Substitutions in a minibinder against a DUF4352 domain

The target is a DUF4352 domain-containing protein from Flavobacteriales.

Target sequence: MKKLIICMSALALFACKDEKKETTVTTTQNVDTTNLKEQTPVEKATPIAESPTALSTKTVNNDVVTVTKAKVIGKVLYVELIVKNTEDSSLYVMNIQEINYIDDVEAKKHEILKDDEGQYQASPLQSSRGSKLQMSTSESQPEVLISLRFPAPPETSKTITLNMPDFGSFDAINITR

Starting binder: DILEELAAEMRFTRSFMAETMASIERIRNAPDAGSADGQRRIAKLQNIYRTLEEIYNEAKALYEYYARQQ

Predicted starting complex, target first:
């Protein structure tokens, strides 16, 4: 079994490179100052260049954190977020066991899945054997993609609330099937 | 290979430490370094640097442990 986690950060960077096909969003687009001052939950963030819509957006430590995917395929809920740097460097280190979502039907907490080797199905991992997610943003790495896999919610669920320690909660995220 | 994974983690961590320190120095040399905002930004970056030192040292200790097992 090859451990390709060594390229964990490189893989994320290559994924950003592959998405260069769209090339539309420069992280230099200005958020209107009125939107930034209030960090309003009702204000729509600046558009994301990628094809998926912004399902939820908030500002954390002057980074813009956007949920870009919440899709059920089979028995798995796939969640993706993008963290975009807007100022000084940021570092986020989270215990994966503290990352969860609450479904809107049973109000149950669902945790990140593990694969057959016991590794959490989440990226970027701090290390291949670790229980922590680690993300950094800076001028030289202005964007990081977060991928999370959870058990699917009940068939009738329409929204989830995603909880991540450093980002707080993203309420009532619409899921697709 | 565990040793390769730990070495990569250490290299990335040191690179980010250097970038973080460079950012601190830029803010210190700016005209508004003494402002409340400048000092807040420096304090945040210093905390990041300290956390990266801990991450690096932990990875190094693990690297040395597994290296001795060979």
């Amino acid at each position: 079994m090859k451990k390709l986690i060594i390229c964990m950060s490189a893989l994320a960077l290559f994924a950003c490179k592959d998405e260069k096909k769209e090339t539309t969003v420069t992280t230099t687009q200005n958020v209107d100052t009125t939107n930034l001052k209030e960090q309003t939950p009702v204000e729509k963030a600046t558009p994301i260049a990628e094809s998926p819509t912004a399902l939820s957006t908030k500002t954390v430590n002057n980074d813009v954190v956007t949920v870009t995917k919440a899709k059920v395929i089979g028995k798995v809920l796939y969640v993706e977020l993008i963290v975009k740097n807007t100022e000084d460097s940021s570092l986020y280190v989270m215990n994966i066991q503290e990352i969860n979502y609450i479904d809107d039907v049973e109000a149950k907490k669902h945790e990140i899945l593990k694969d057959d080797e016991g590794q959490y199905q989440a990226s970027p991992l701090q290390s291949s054997r670790g229980s922590k997610l680690q993300m950094s943003t800076s001028e030289s790495q202005p964007e990081v993609l977060i991928s999370l896999r959870f058990p699917a919610p009940p068939e009738t669920s329409k929204t989830i609330t995603l909880n991540m320690p450093d980002f707080g909660s993203f309420d009532a995220i619409n899921i697709t099937r | 290979d565990i040793l390769e994974e730990l070495a990569a983690e250490m290299r990335f961590t040191r690179s980010f430490m250097a970038e973080t320190m460079a950012s601190i120095e830029r803010i210190r040399n700016a005209p508004d370094a003494g402002s409340a905002d400048g000092q807040r930004r420096i304090a945040k970056l210093q905390n990041i640097y300290r956390t990266l030192e801990e991450i690096y040292n932990e990875a190094k200790a693990l690297y040395e442990y597994y290296a001795r097992q060979q």

Every structure and outcome here is a computed prediction, with no laboratory measurement behind it.

The first step combines E4R, R26K and I27V in the binder's first helix, and predicted affinity is essentially unchanged. Position 4 has no steady target contact as either residue, and V27 only grazes the target's D88, as I27 does. The shorter K26 loses arginine's salt bridge to the target's E139, but the pose shifts and binder E58 pairs with target R129, perhaps in compensation. The starting design remains the parent sequence.

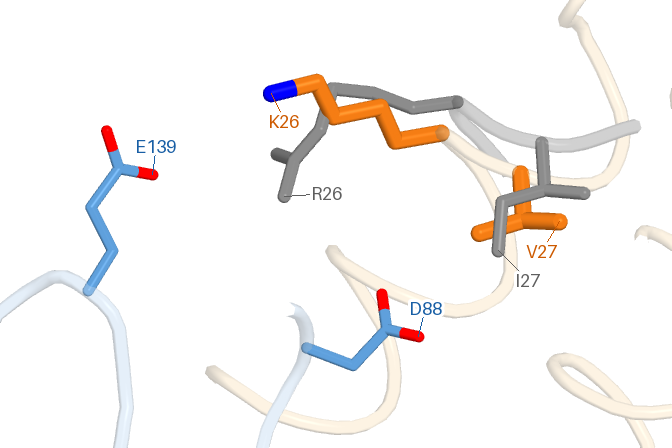
R26K and I27V near the target's D88 and E139, with old side chains in gray, new ones in orange and target residues in blue. Dashes in these pictures mark polar contacts in a single prediction; only those that persist from model to model count as bonds in the text.

With R26F alone, predicted affinity falls sharply. Phenylalanine cannot form the salt bridge to the target's E139, and no reliable pose emerges. Since the lysine variant tolerates losing that bridge, the trouble may be an uncharged aromatic ring beside an acidic loop.

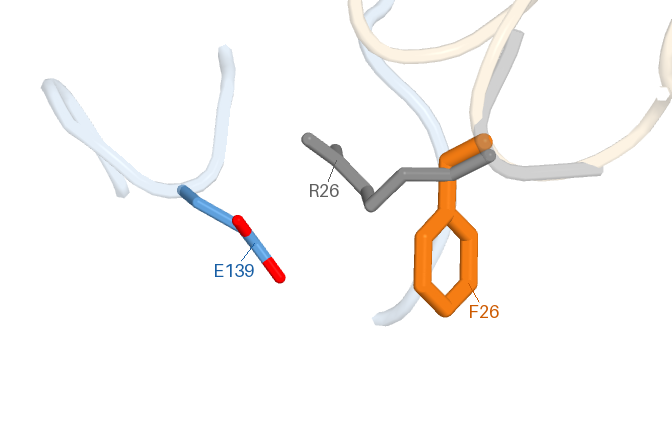
R26F near the target's E139, with the variant laid onto the parent's pose.

A variant carrying F16K, E19K and L52I underperforms badly in silico and has no credible pose. In the parent sequence, F16 rests on the target's S89, L91 and S136, E19 hydrogen-bonds to its S138 and S140, and L52, on the second helix, packs against its L91. Putting a charge in place of the ring is plausibly costly, though the three effects cannot be separated.

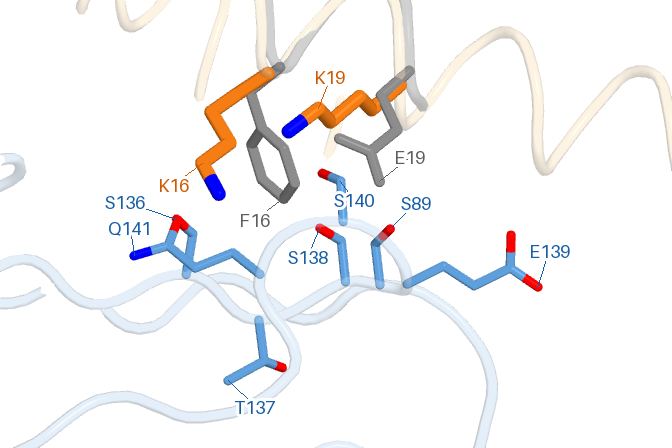
F16K and E19K laid onto the parent's pose, near the target's S89 and S136 to Q141.

E5K, a charge reversal early in the first helix, is expected to give a stronger binder. The glutamate packs on the target's I6 and hydrogen-bonds to its S128, whereas the lysine, in a shifted pose, only brushes the target's S127. These contacts do not explain the gain. E5K enters the parent sequence.

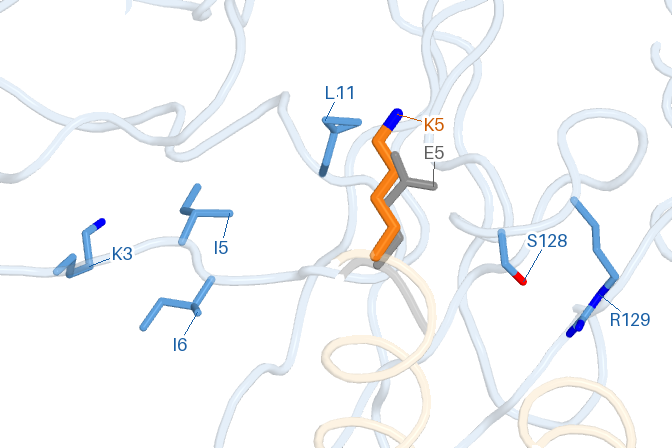
E5K with the target's I6, S128, R129 and neighboring residues.

After I55V in the second helix, predicted affinity holds about level. Both side chains lie at the fringe of the target's V93, Q126, R129 and Q134, and valine no longer reaches its L91. As the pose shifts, binder K44 gains a salt bridge to target D63, and binder K5 and E9 settle on target S128. The binder's E19 hydrogen bonds and R26 salt bridge are lost, so the changes may cancel. The parent sequence keeps I55.

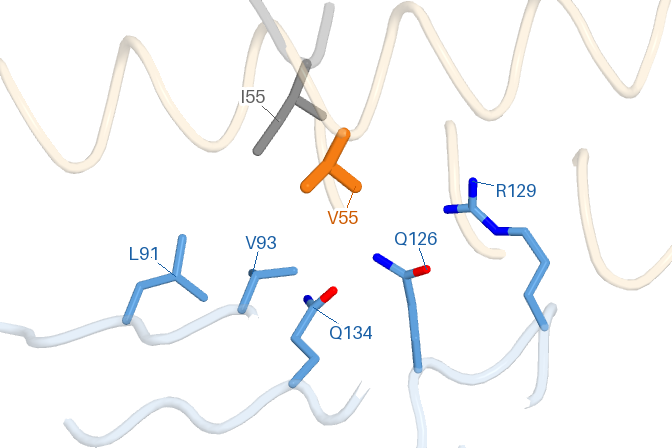
I55V among the target's L91, V93, Q126, R129 and Q134.

The single substitution F16S lowers predicted affinity. Phenylalanine covers the target's S89 and S136, but serine makes only a glancing contact with the target's F14. The pose moves, and the binder also loses its E19 hydrogen bonds and the packing of L45 on target S89. A large side chain here seems to help seat the surrounding interface.

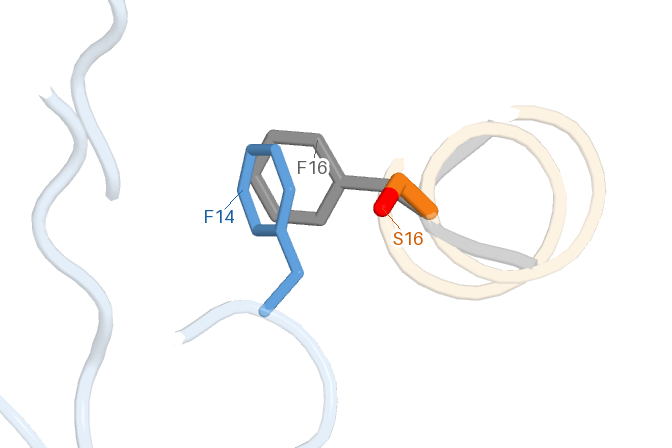
F16S near the target's F14, with the parent binder laid onto the new pose.

Together, R41S, L45M and I55T are expected to make a far weaker binder, with no dependable pose. Serine cannot reproduce the salt bridges from R41 to the target's E87 and D88. Methionine replaces a leucine that packs on the target's D88 and S89, and threonine adds polarity at a marginal contact. Lost charge pairing is a reasonable suspect, although it is not tested alone.

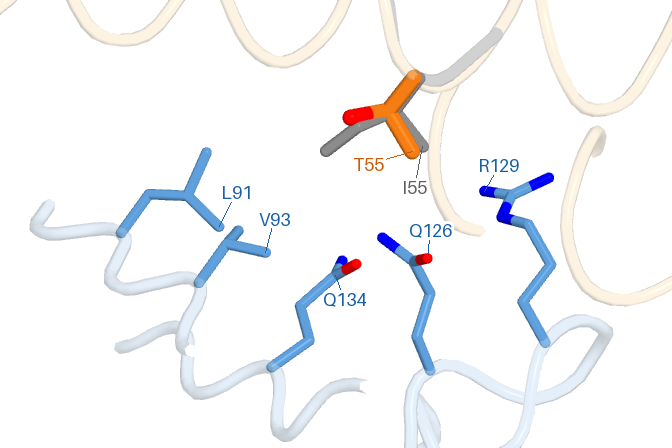
I55T laid onto the parent's pose, near the target's L91, V93, Q126, R129 and Q134.

The combination of L6T, S23T and A67L outperforms the parent sequence in silico. T6 packs on the target's S128 as leucine does, offering that polar loop a smaller, more polar partner. T23, a methyl group larger than serine, gains packing on the target's D88, while position 67 stays clear of the interface. Binder R41 loses its bridge to target E87. Either threonine could contribute to the gain, and all three substitutions are carried forward.

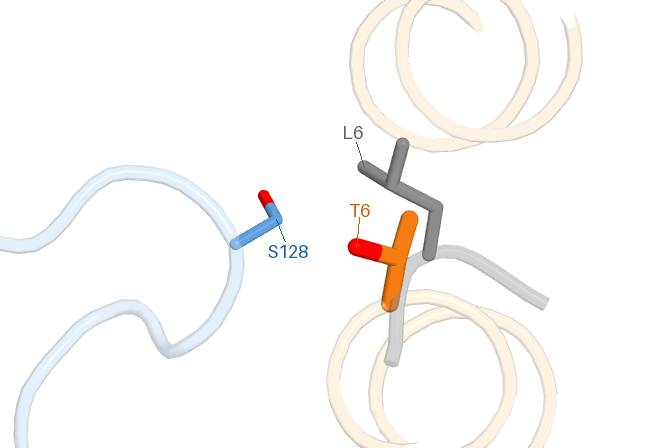
L6T beside the target's S128.

Predicted affinity falls with F12E, F16H and L45S. In the parent sequence, F12 packs on the target's S136, F16 on its S89 and S136 to S138, and L45 on its D88. All three polar replacements barely reach the target. Binder K44 gains a bridge to target D63, but this apparently cannot make up for the lost hydrophobic packing.

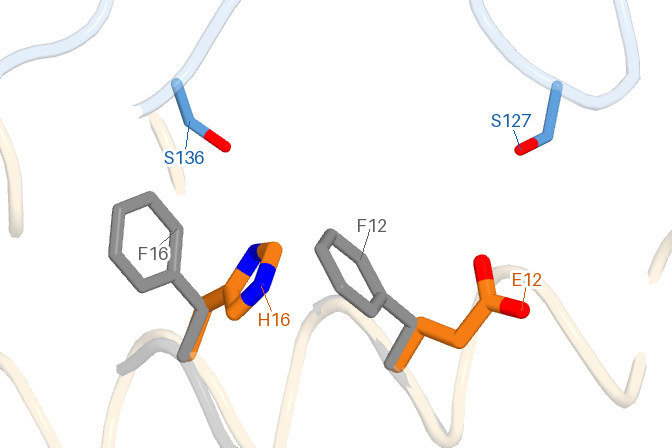
F16H and F12E near the target's S127 and S136, with the parent binder laid onto the new pose.

F16H on its own also underperforms in silico. The pose shifts, and of the broad patch that phenylalanine covers, histidine only skims the target's S136. This substitution could therefore account for much of the previous result. As with serine, the likely shortfall is nonpolar surface, which the smaller, polar imidazole does not restore.

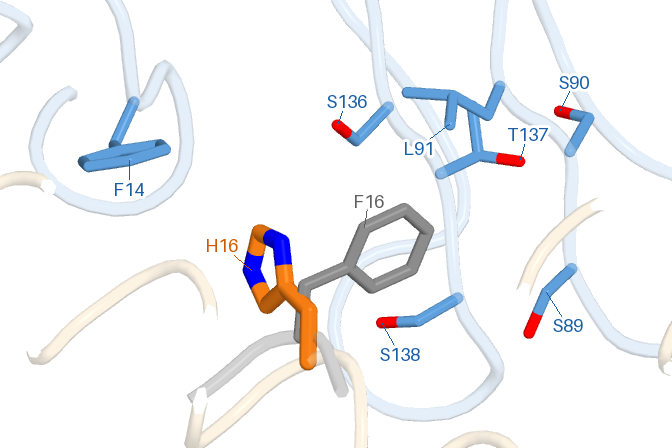
F16H with the target's S89 to L91 and S136 to S138.

When I2L, I27V and R40L are combined, predicted affinity drops steeply. L2 loses a faint contact with the target's S128, and V27 still grazes its D88. L40 gives up arginine's salt bridge to the target's E87, and binder F16 comes away from target S89. The first two changes are conservative and peripheral, so removing a positive charge beside the acidic loop is the likeliest cause.

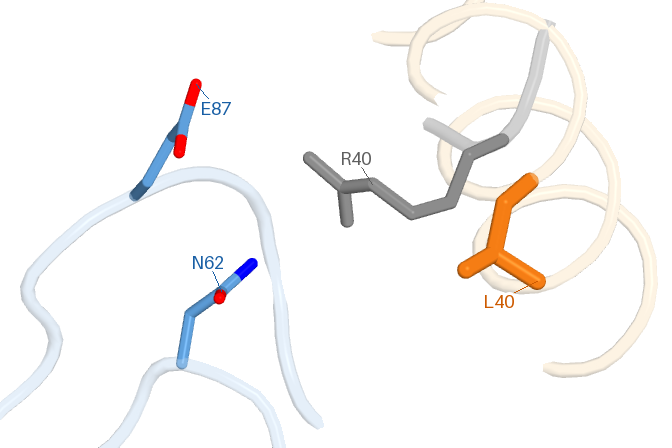
R40L near the target's N62 and E87.

A much weaker binder is predicted from F16Y, E19R and E58Q, and its placement is uncertain. Tyrosine adds a hydroxyl to the ring that packs on the target's S89 and S136 to S138. Arginine replaces a glutamate that accepts hydrogen bonds from the target's S138 and S140, and glutamine removes a negative charge near its R129. Any of these could matter, so tyrosine itself cannot be judged.

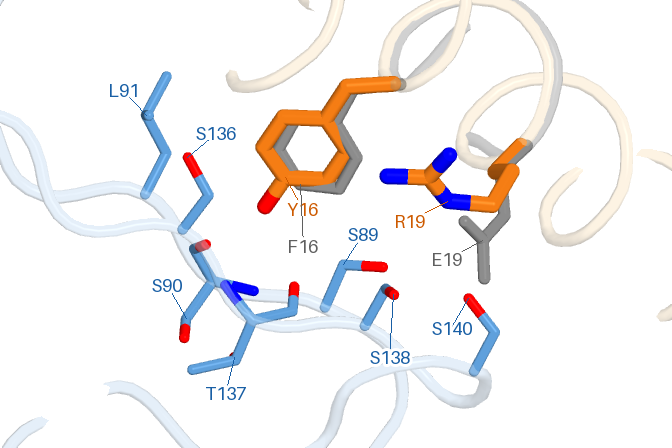
F16Y and E19R laid onto the parent's pose, near the target's S89 to L91, S136 to S138 and S140.

The next step, F16N with R26H and R40T, underperforms by a wide margin in silico. No trustworthy pose is found. Asparagine lacks the packing surface of F16, and the two arginines that pair with the target's E139 and E87 give way to shorter, largely uncharged residues. The losses may well compound.

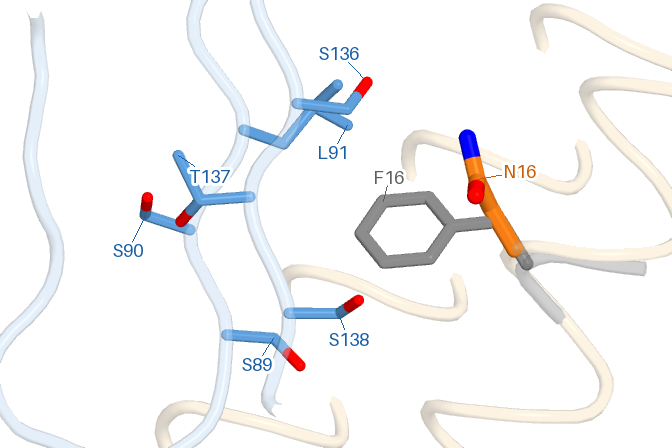
F16N laid onto the parent's pose, near the target's S89 to L91 and S136 to S138.

E9T, R40S and K44N send predicted affinity far down, again without a settled pose. In the parent sequence, E9 hydrogen-bonds to the side chain and backbone of the target's S128 and pairs with its R129. Binder R40 bridges to target E87, and K44 bonds to the backbone of target S89. The replacements are polar but short and neutral, which suggests that reach and charge matter somewhere in this set.

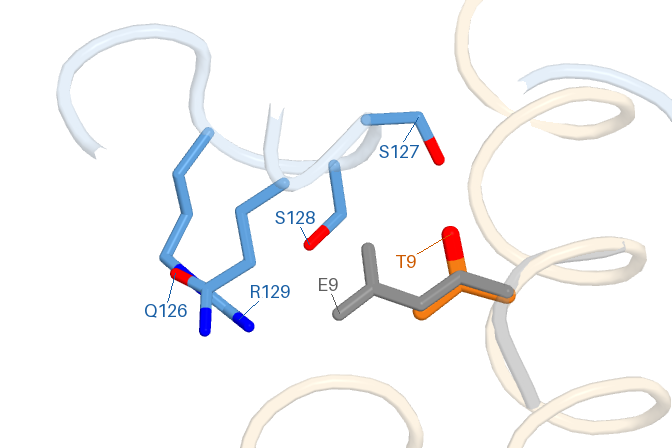
E9T laid onto the parent's pose, beside the target's Q126 to R129.

I48M, in the second helix, yields what is expected to be a weaker binder. Methionine packs on the same target residues as isoleucine, S89, S90 and L91. Elsewhere, binder R26 loses its bridge to target E139 while R41 regains one to E87, so the contacts give no clear explanation. The stiffer, branched isoleucine may simply fit this strand better.

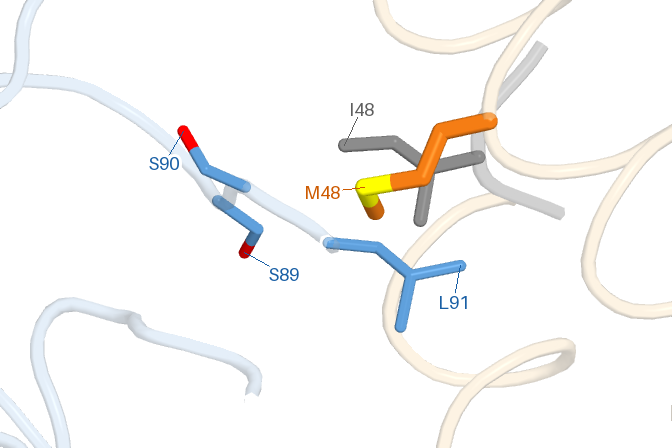
I48M against the target's S89, S90 and L91.

With T13A, I55V and E58D, predicted affinity rises. Position 13 has no steady target contact, and V55 remains peripheral. D58, though shorter than glutamate, turns a slight touch on the target's R129 into packing and a salt bridge. In the shifted pose, binder E9 trades a hydrogen bond to target S128 for one to Q134, K44 engages target N61 and D63, and E19 loses its hydrogen bonds. I55V alone made little difference earlier, which points tentatively to D58, although A13 may also stabilize the helix. All three join the parent sequence.

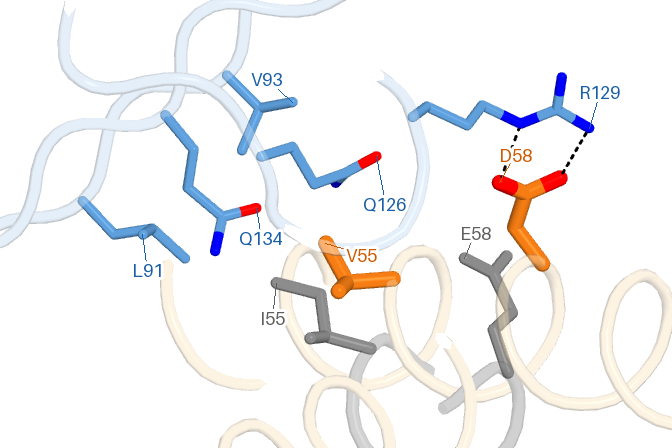
I55V and E58D with the target's L91, V93, Q126, R129 and Q134.

Following R40Y, predicted affinity falls. In this parent sequence R40 only brushes the target's N62, and tyrosine packs against it more fully. The pose shifts, however, breaking the bridges from binder R26 and K44 to target E139 and D63, and the hydrogen bond from binder E9 to target S127. Better local packing seems to come at the expense of polar contacts elsewhere.

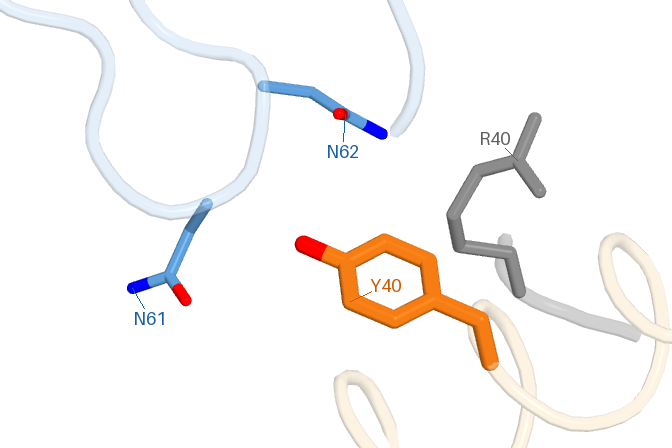
R40Y beside the target's N61 and N62.

R41F, K44R and L52R together underperform severely in silico, leaving no convincing pose. Phenylalanine cannot keep the bridges from R41 to the target's E87 and D88. Arginine at 44 retains the charge but may not fit where lysine bonds to the target's D63 and the backbone of its N61 and S89. R52 puts a charge where leucine packs on the target's L91. Their separate costs are unknown.

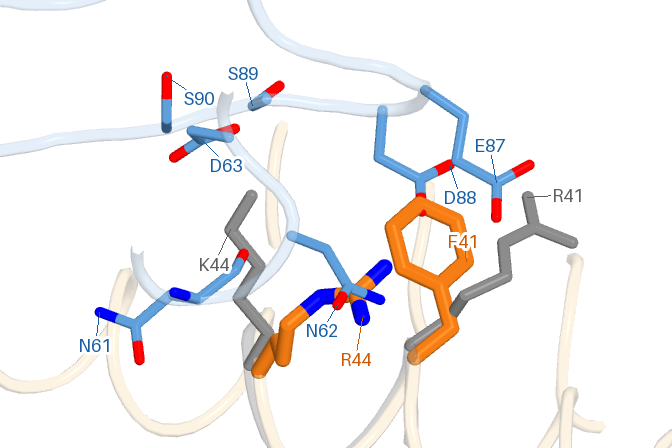
K44R and R41F laid onto the parent's pose, near the target's N61 to D63 and E87 to S90.

The best design overall carries E5K, L6T, T13A, S23T, I55V, E58D and A67L. It is expected to be a much stronger binder than the starting design, and its interface is predicted with confidence.

Final binder: DILEKTAAEMRFARSFMAETMATIERIRNAPDAGSADGQRRIAKLQNIYRTLEEVYNDAKALYEYYLRQQ

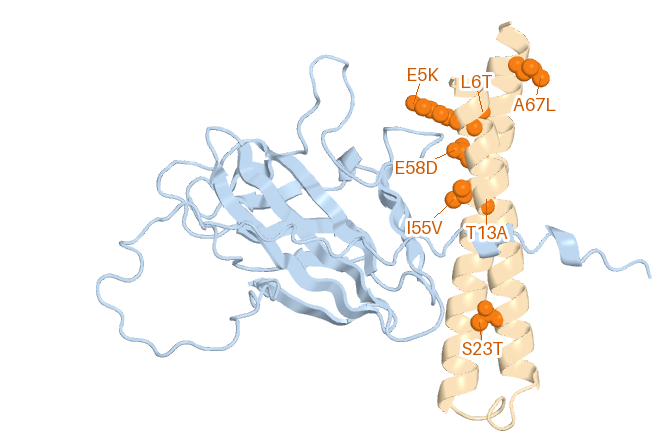
The final complex, with the target in pale blue, the binder in pale orange and side chains that differ from the start as orange spheres.

The predictions favor a hydrophobic center flanked by matched charges. The binder's F16, I48, T51 and L52 gather on the target's L91, with L45 alongside on its D88. Position 16 does best with phenylalanine and position 48 with isoleucine. Serine or histidine at 16 and methionine at 48 each lower predicted affinity on their own.

The target's acidic residues favor long, positive partners: binder R41 for E87 and D88, K44 for D63 and the nearby backbone, and R26 for E139. Arginine is also preferred at binder position 40, even where its direct contact is slight. Phenylalanine at 26 and tyrosine at 40 are best avoided, as are combinations that strip away several of these charges.

At the target's S127 to R129 loop, the favored design offers hydrogen bonds from E9 and the backbone of K5, a salt bridge from D58, and packing from T6 and L62. Lysine is preferred to glutamate at binder position 5, while position 55 accepts isoleucine or valine. Much of this evidence comes from combined substitutions, so the predictions support the overall pattern more firmly than each residue within it.